The starting design is a nanobody (VHH) that lies across the beta strands of its target, a lipoprotein, using CDR2, CDR3 and part of its framework. All structures and binding changes described here are computational predictions rather than experimental observations.

Target sequence: MKYLLASTLALVIVAASTTTNAQTSPGGDTPKQECAIGYVTGIGGAAQSFREYLATPDRDKFRFLADNPIQCKVSDEGRASGCTGITSLRHEEVSVYDDIDSTTMAVVARVELDRGTYPVIIVVQKRDVQCKEQ

Starting nanobody: QVQLQESGGGLVQPGGSLRLSCAASGFTSDDYLMSWVRQAPGEGREWVSYIFSKGGSIYYARSVKGRFTIARDNVKNTLYLLMDSLKSDDTAVYYCARLIFGSDLGDNFYHWGQGTQVTVSS

Computed backbone of the complex, before any changes:
Amino acid sequence: MKYLLASTLALVIVAASTTTNAQTSPGGDTPKQECAIGYVTGIGGAAQSFREYLATPDRDKFRFLADNPIQCKVSDEGRASGCTGITSLRHEEVSVYDDIDSTTMAVVARVELDRGTYPVIIVVQKRDVQCKEQ
Amino acid sequence: QVQLQESGGGLVQPGGSLRLSCAASGFTSDDYLMSWVRQAPGEGREWVSYIFSKGGSIYYARSVKGRFTIARDNVKNTLYLLMDSLKSDDTAVYYCARLIFGSDLGDNFYHWGQGTQVTVSS
Repeated sequence: MKYLLASTLALVIVAASTTTNAQTSPGGDTPKQECAIGYVTGIGGAAQSFREYLATPDRDKFRFLADNPIQCKVSDEGRASGCTGITSLRHEEVSVYDDIDSTTMAVVARVELDRGTYPVIIVVQKRDVQCKEQ
Repeated sequence: QVQLQESGGGLVQPGGSLRLSCAASGFTSDDYLMSWVRQAPGEGREWVSYIFSKGGSIYYARSVKGRFTIARDNVKNTLYLLMDSLKSDDTAVYYCARLIFGSDLGDNFYHWGQGTQVTVSS
């Protein structure tokens, strides 16, 4: 009886730890910034838009993706600023930029814009990143 | 004030080499993602290479990989693009750029130099 109650409290703490998927995080994907270049298969985007996407109910995620394509303001001088939206990445080569939190990171991805192809810093889930072999 | 000034462009024969320089002032370039970008006449901009020193990340476009080398001199705060085995397709204006992310405004913003012309004439 008492051990089961202590086990349930420990399981709740362990369950919070297992939400990081210890077998996958330390042994599979790179939860730390150890690789310089990787491949992403999944959804990424501008930081605010990506948070909204993750918070969107699963049944509405496809519509959110379709309605919020990645866009960046490009000045007459060809500068990009103020990016919004999200994009689907299919084994896209990216450069690792920085960590953001325990589950997300910033990567540099190339995005087609009106004025040409631009590297854009987008947020992706760490689990969707596979490091490129040296 | 942040400034980027490119130099080292010019006219070169196919198979030749050039070294482009980008003198940075108003910031420490090794704290940022620094890029070389080219724009050929009538074309969009193409990122040929970038470097992010903190993460050791270096990128080369497939079209220049193995021929171009990006490098940085921290003492001079200067970015370089060493271009070997130049082809006519490499003819473009080459720009140095700094990419900013994670400001209070959450911007993706590029600070651009003025560009330097590279012409590979057959």

Numbering is sequential along each chain, with no antibody scheme. In the binder's CDR2, Tyr50 and Ser57 hydrogen-bond to target Ser95, Phe52 rests on target Tyr97, and Tyr59 hydrogen-bonds to target Arg110. In CDR3, Phe101 covers target Tyr97 and Ile121, while Tyr110 lies against target Arg79, Ala80, Tyr118 and Pro119. Framework Trp47 also meets target Tyr118 and Pro119. Each variant is built on and compared with the best design so far, called the template.

## Variant 1: Y59Q+F109N

Against the target, the Y59Q+F109N variant is predicted to perform worse than the template. Binder Tyr59 leans on and hydrogen-bonds to target Arg110, and binder Phe109 lies against target Arg79. The variant has no reliable pose. Both edits take an aromatic ring away from an arginine, a plausible cost, though their effects can't be separated.

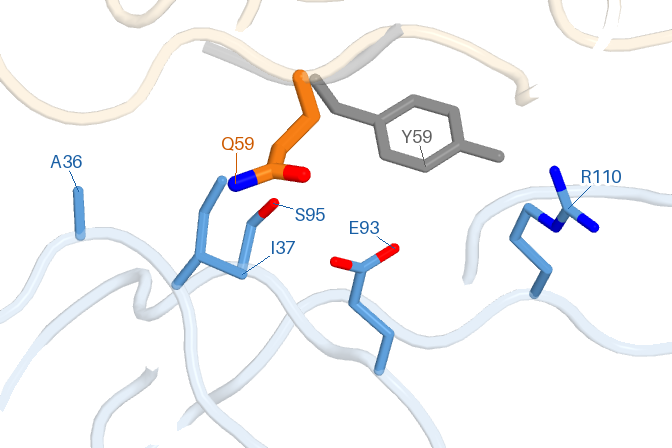
Y59Q laid onto the template's pose, with the old side chain in gray, the new one in orange, and target residues including Glu93, Ser95 and Arg110 in blue. These views use one predicted model apiece and draw its polar contacts as dashes; only those that persist from model to model count as bonds in the text.

## Variant 2: I58L+Y59P+Y110F

Put simply, I58L+Y59P+Y110F is expected to make this binder stick less tightly. Binder Ile58 only grazes target Ile37, but proline at 59 removes the ring that meets target Arg110 and may distort the binder's strand. Phenylalanine at 110 lacks the hydroxyl that bonds to the backbone of target Pro119. With no dependable pose, these remain possible explanations.

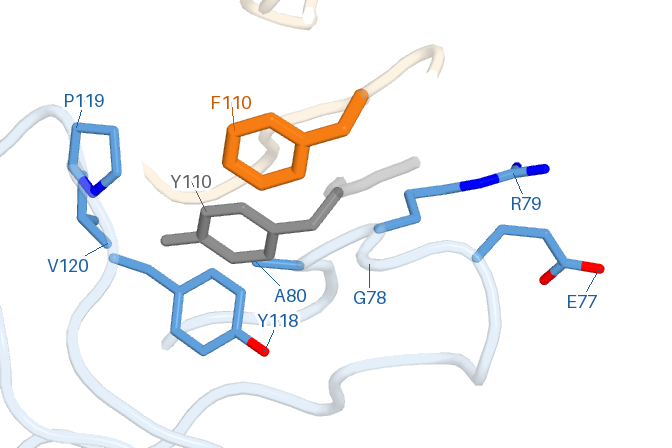
Y110F beside target Arg79, Ala80, Tyr118 and Pro119.

## Variant 3: F52W+F101L+Y110W

F52W+F101L+Y110W on the target: probable impairment, predicted to be large. Binder Phe52 and Phe101 both touch target Tyr97, so this variant reshapes that contact while also enlarging the ring beside target Tyr118 and Pro119. It can't be placed with confidence. Crowding by either tryptophan or poorer coverage by leucine could be responsible.

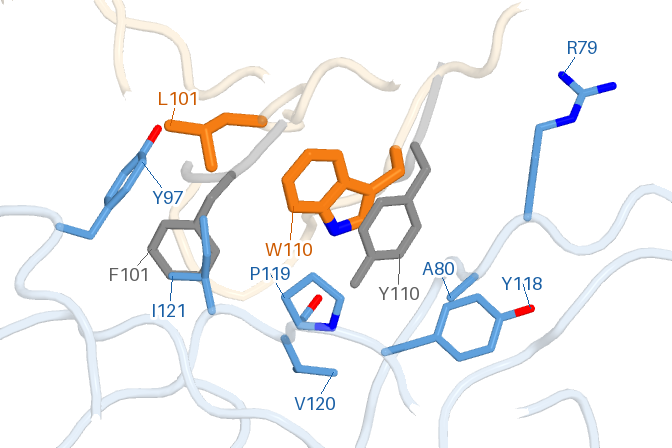
Y110W and F101L laid onto the template's pose, near target Tyr97, Tyr118, Pro119 and Ile121.

## Variant 4: Y50F

Predicted binding to the target after Y50F: sharply reduced, tentatively. Binder Tyr50 touches target Ser95 and hydrogen-bonds to it. Phenylalanine keeps the ring and drops only the hydroxyl, yet no convincing pose remains. The natural inference is that this spot needs a polar tip, since covering a polar target group without offering it a partner is costly.

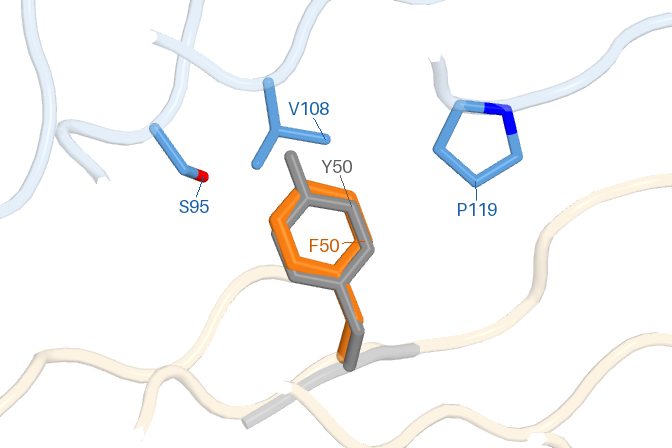
Y50F laid onto the template's pose, with target Ser95, Val108 and Pro119.

## Variant 5: G55N+N108S+F109V

Against the target, the G55N+N108S+F109V variant is predicted to outperform the template. Binder Gly55 has no lasting contact, whereas Asn55 rests on target Ala36 and hydrogen-bonds to the backbones of target Ala36 and Val96. In CDR3, position 108 trades contact with target Val120 for a backbone-to-backbone bond with target Ala80. Val109 only brushes target Gly78 and Arg79, giving up the old ring's packing.

The pose shifts, bringing binder Tyr50 against target Arg110 while binder Tyr59 loses its hydrogen bond there. The new backbone bonds may explain the gain, but no single edit can be credited. All three go into the template.

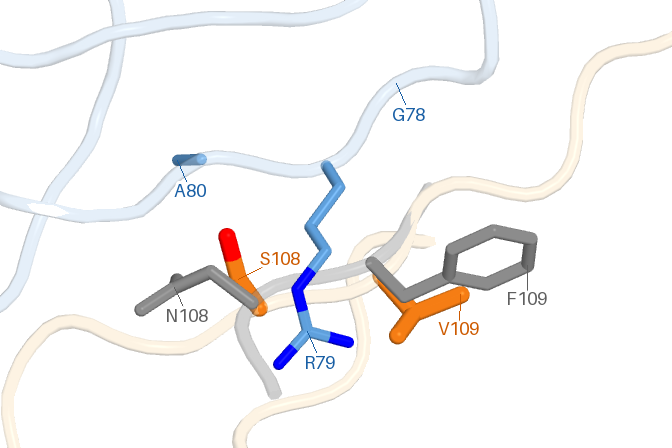
N108S and F109V near target Gly78, Arg79 and Ala80, with the old binder laid onto the new pose.

## Variant 6: F52L

Put simply, F52L is predicted to make this binder stick more tightly. Binder Phe52 spreads over target Ser95, Tyr97 and Val108, while Leu52 keeps only Tyr97. Elsewhere, binder Tyr110 regains its bond to the backbone of target Pro119, and binder Asn55 loses its bond to target Ala36. The smaller side chain may let its neighbors settle better, even though it touches less itself. Leu52 is carried forward.

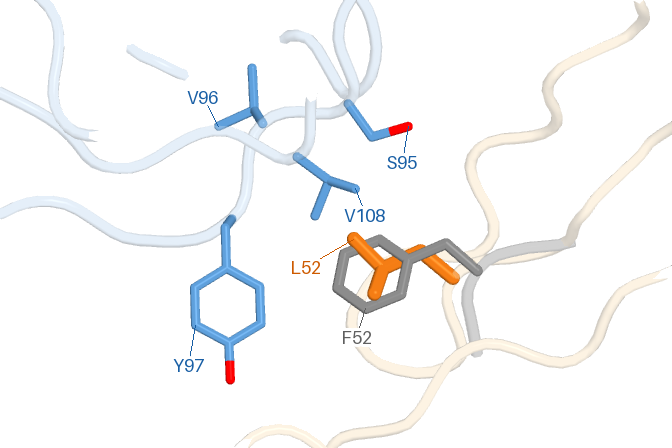
F52L beside target Ser95, Tyr97 and Val108.

## Variant 7: S57M

S57M on the target: a probable major impairment, as modelled. Binder Ser57 tucks against target Ala36 and Ile37 and hydrogen-bonds to target Ser95. Methionine has no hydroxyl and needs much more room. The variant finds no reliable pose, which suggests a tight site suited to a small polar residue.

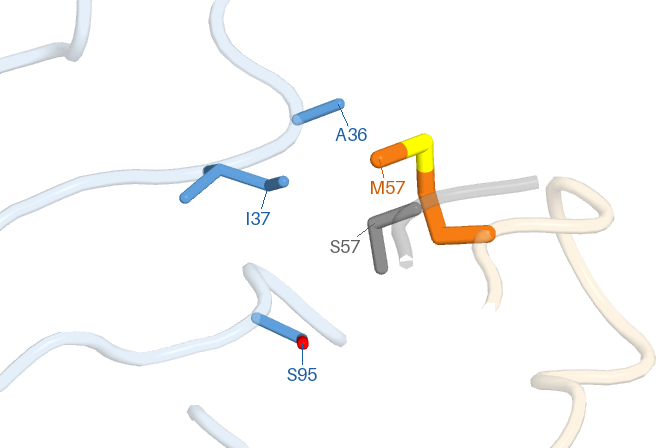
S57M with target Ala36, Ile37 and Ser95.

## Variant 8: N55L+Y59E

Computed binding after N55L+Y59E: much reduced, tentatively. Binder Leu55 reaches target Tyr97 but gives up asparagine's contact with target Ala36 and its bond to the backbone of target Val96. Binder Glu59 loses tyrosine's packing against target Arg110 and ends up near target Glu93, where like charges presumably repel. The pose also shifts. An acid may look like a good match for an arginine, but the arginine's neighbors matter too.

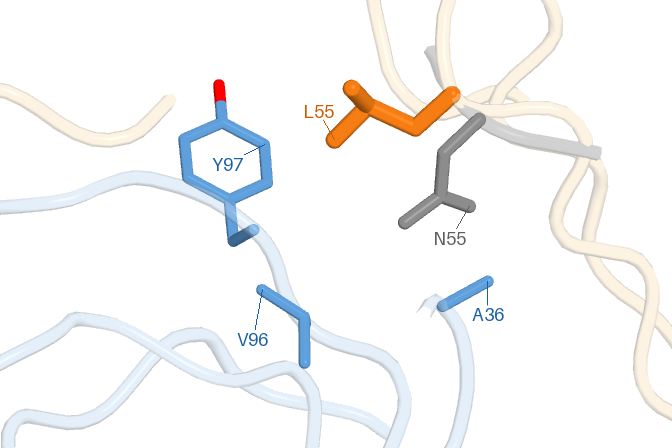
N55L near target Ala36, Val96 and Tyr97.

## Variant 9: L33Y+S57E+S108G

Against the target, L33Y+S57E+S108G is predicted to perform far worse than the template. Binder Leu33, in CDR1, touches target Pro119, and tyrosine may be too bulky there. Glutamate puts length and charge into binder Ser57's small site. Glycine at 108 could still bond to target Ala80 through its backbone, but may loosen CDR3. No trustworthy pose emerges to distinguish these possibilities.

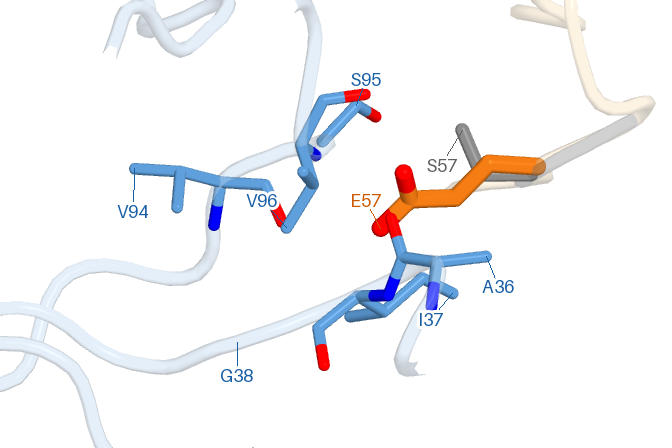
S57E laid onto the template's pose, among target Ala36, Ile37, Ser95 and Val96.

## Variant 10: K54F+S57Q+Y110W

Put simply, K54F+S57Q+Y110W is expected to make the binder stick far less tightly. Binder Lys54 lies along target Tyr97, bonds to its backbone and forms a salt bridge with target Asp98. A phenylalanine side chain can supply neither polar interaction. The other edits again enlarge binder positions 57 and 110. The pose is uncertain, and any of the three could contribute.

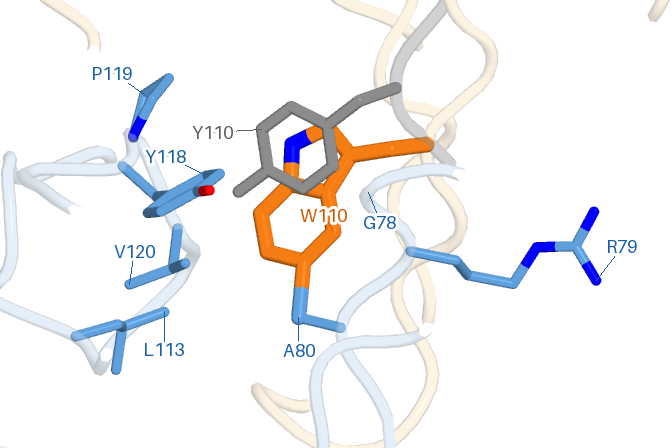
Y110W among target Gly78, Arg79, Tyr118 and Pro119.

## Variant 11: L105M+Y110V

L105M+Y110V on the target: probable improvement, by prediction. Binder Leu105 touches only target Ile121, while Met105 extends across target Ile100, Ile121 and Val123. A long, flexible, nonpolar side chain seems well matched to that hydrophobic patch.

Binder Val110 gives up tyrosine's contacts with target Gly78, Tyr118 and Pro119 and rests on target Arg79. Nearby, binder Ser108 gains a hydrogen bond to the backbone of target Ala80, and binder Trp112 meets target Glu77. Either edit or both may drive the gain, and both join the template.

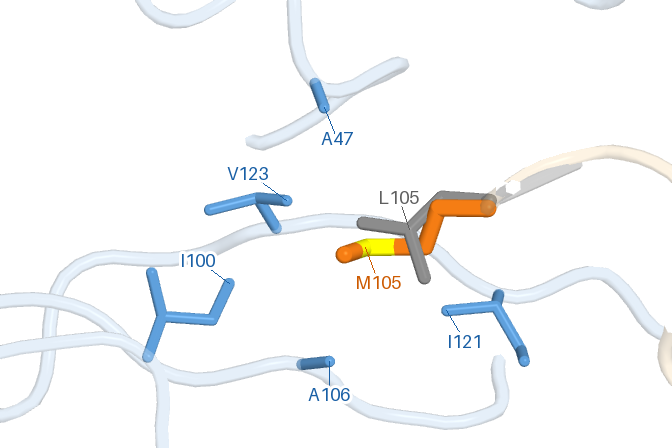
L105M with target Ala47, Ile100, Ala106, Ile121 and Val123.

## Variant 12: S29F+I100V+V110Y

Predicted binding after S29F+I100V+V110Y: reduced, tentatively. Binder positions 29 and 100 make no persistent target contact before or after. The restored Tyr110 leaves target Arg79 for target Ala80 and Tyr118 and bonds to the backbone of target Pro119. However, the pose shifts: binder Leu33 loses target Pro119, binder Tyr50 stops packing against target Arg110, and binder Lys65 loses a salt bridge with target Glu93. Those losses may outweigh the local gains.

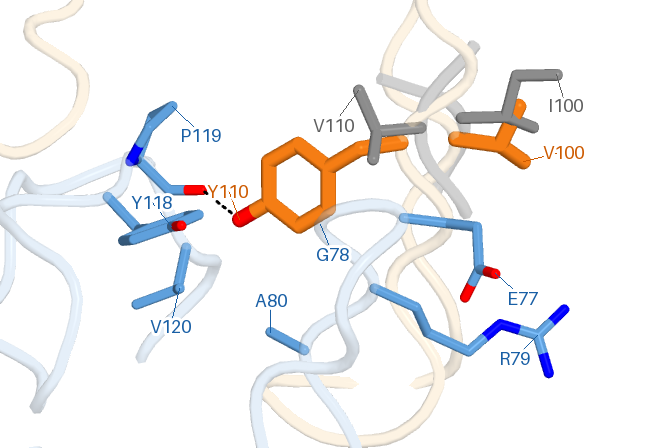
V110Y and I100V, with target Arg79, Ala80, Tyr118 and Pro119.

## Variant 13: S29F

Against the target, S29F alone is predicted to perform far worse than the template. Binder Ser29 sits in CDR1 without any stable target contact, yet the variant has no dependable pose. The contacts don't explain this. One guess is that the bulky ring disturbs CDR1 and the binding loops beside it.

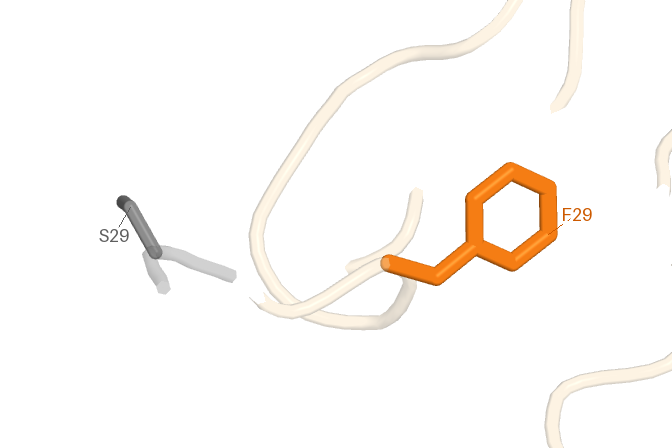
S29F laid onto the template's pose, with no target residue close enough to be drawn.

## Variant 14: S29F+V110Y

Put simply, S29F+V110Y makes the modelled binder stick much less tightly. Binder Phe29 still makes no steady contact, while Tyr110 again swaps target Arg79 for target Ala80, Tyr118 and Pro119. The pose shifts, with the same packing losses at binder Leu33 and Tyr50, and binder Lys54 loses its bond to target Tyr97.

Since S29F is damaging alone, tyrosine can't be singled out. Variant 12 differs only by I100V and loses less, so that edit may soften the damage indirectly.

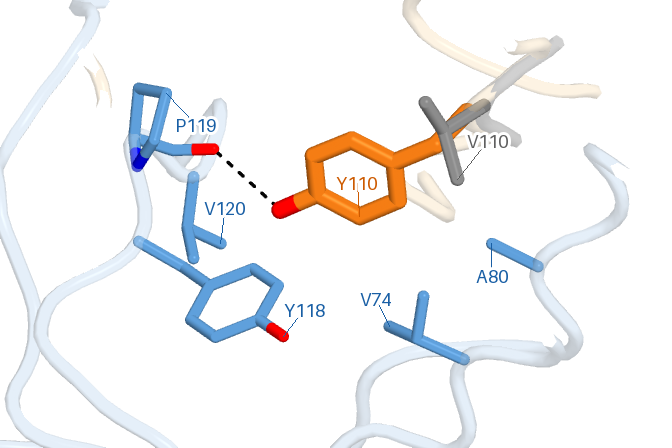
V110Y near target Ala80, Tyr118 and Pro119, with the old binder laid onto the new pose.

## Variant 15: L99F+M105I+S108H

L99F+M105I+S108H on the target: probable impairment, computed to be severe. Binder Phe99 makes fuller contact with target Pro119 than leucine does, but Ile105 keeps only target Ile121 from methionine's patch. Binder His108 touches and bonds to target Ala80 while losing serine's bond to target Arg79. The pose shifts, and framework Arg45 and Trp112 lose contacts with target Glu77. Shorter reach at 105 and extra bulk at 99 or 108 are all plausible causes.

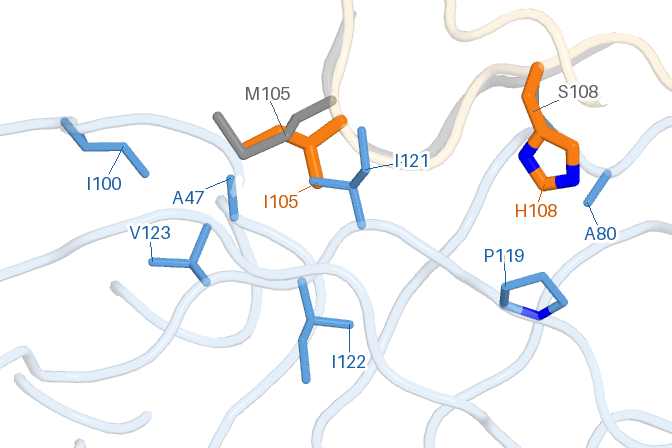
M105I and S108H near target Ala80, Ile100, Ile121 and Val123.

## Variant 16: Y50H+L52I

Expected binding after Y50H+L52I: greatly reduced, tentatively. In this template, binder Tyr50 contacts target Val108, Arg110 and Pro119 and hydrogen-bonds to that arginine. Histidine is polar but shorter, so it may not span the site. Isoleucine at 52 branches closer to the backbone, which could spoil the fit against target Tyr97. There is no reliable pose to check either idea against.

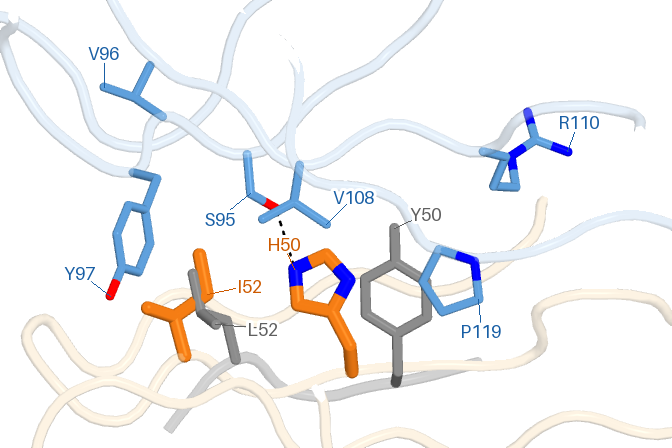
Y50H and L52I with target Tyr97, Val108, Arg110 and Pro119.

## Variant 17: D31S+Y50D+I58L

Against the target, D31S+Y50D+I58L is predicted to fall far below the template. Binder Ser31 makes firmer contact with target Tyr97, and Leu58, like isoleucine, only skims target Ile37. Binder Asp50 forms a salt bridge with target Arg110 but loses all of tyrosine's packing. The edits aren't isolated, but together with Y50F this suggests that position 50 needs both ring and hydroxyl, and that a charge pair is no substitute.

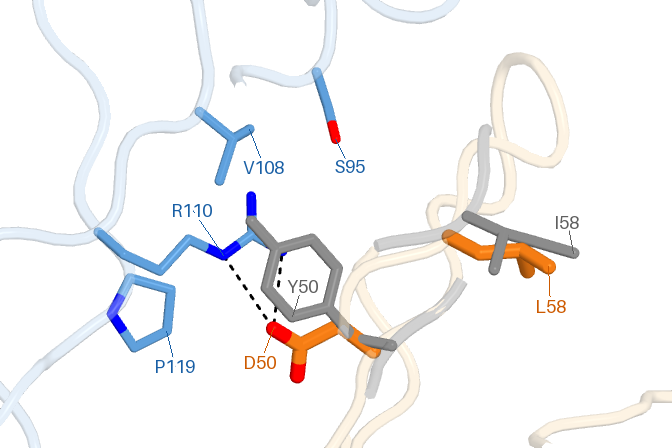
Y50D and I58L with target Ser95, Val108, Arg110 and Pro119.

## Variant 18: L52F+V110S

Put simply, L52F+V110S is predicted to loosen the binder's grip. Binder Phe52 again spreads over target Ser95, Tyr97 and Val108, but binder Tyr50 loses target Val108 and binder Phe101 loses target Tyr97. That fits the idea from variant 6 that the ring competes with its neighbors. Binder Ser110 hardly reaches target Arg79, so losing valine's packing may add to the cost.

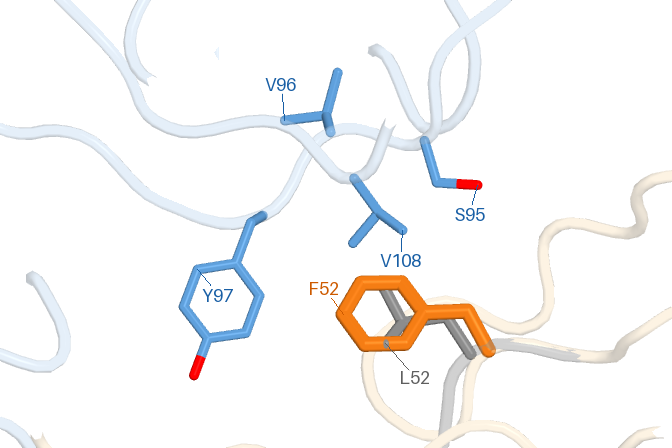
L52F beside target Ser95, Tyr97 and Val108.

## What this target wants

The best design is variant 11, carrying F52L+G55N+L105M+N108S+F109V+Y110V. It is predicted to bind far better than the start, and its interface is modelled with confidence.

Final nanobody: QVQLQESGGGLVQPGGSLRLSCAASGFTSDDYLMSWVRQAPGEGREWVSYILSKNGSIYYARSVKGRFTIARDNVKNTLYLLMDSLKSDDTAVYYCARLIFGSDMGDSVVHWGQGTQVTVSS

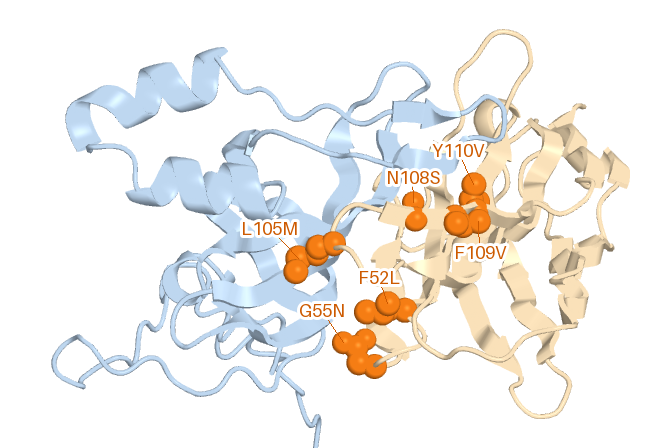
The whole final complex, with the target in pale blue, the binder in pale orange and side chains that differ from the start as orange spheres.

In the binder's CDR2, the predictions favor tyrosine at 50 against target Val108, Arg110 and Pro119, leucine over phenylalanine at 52 beside target Tyr97, and a small hydrogen-bonding serine at 57 facing target Ser95. Single edits support each of these. With less direct evidence, they favor Lys54 for target Asp98, Asn55 for the backbone of target Val96, and Tyr59 against target Arg110.

In CDR3, the favored arrangement has aromatic Phe101 over target Tyr97, Val108 and Ile121, and flexible Met105 across target Ile100, Ile121 and Val123. Compact Ser108 and Val110 follow the target strand at Arg79 and Ala80, though these preferences come from combined edits. The framework contributes too, with Trp47 on target Tyr118 and Pro119, and Arg45 and Trp112 at target Glu77.

The predictions argue against removing the hydroxyl at binder position 50, lengthening 57, placing an acid at 59 near target Glu93, or putting phenylalanine at 29, even though it lies outside the interface. Overall, they favor side chains that fit alongside their neighbors over those that gain local contact at the expense of the rest of the interface.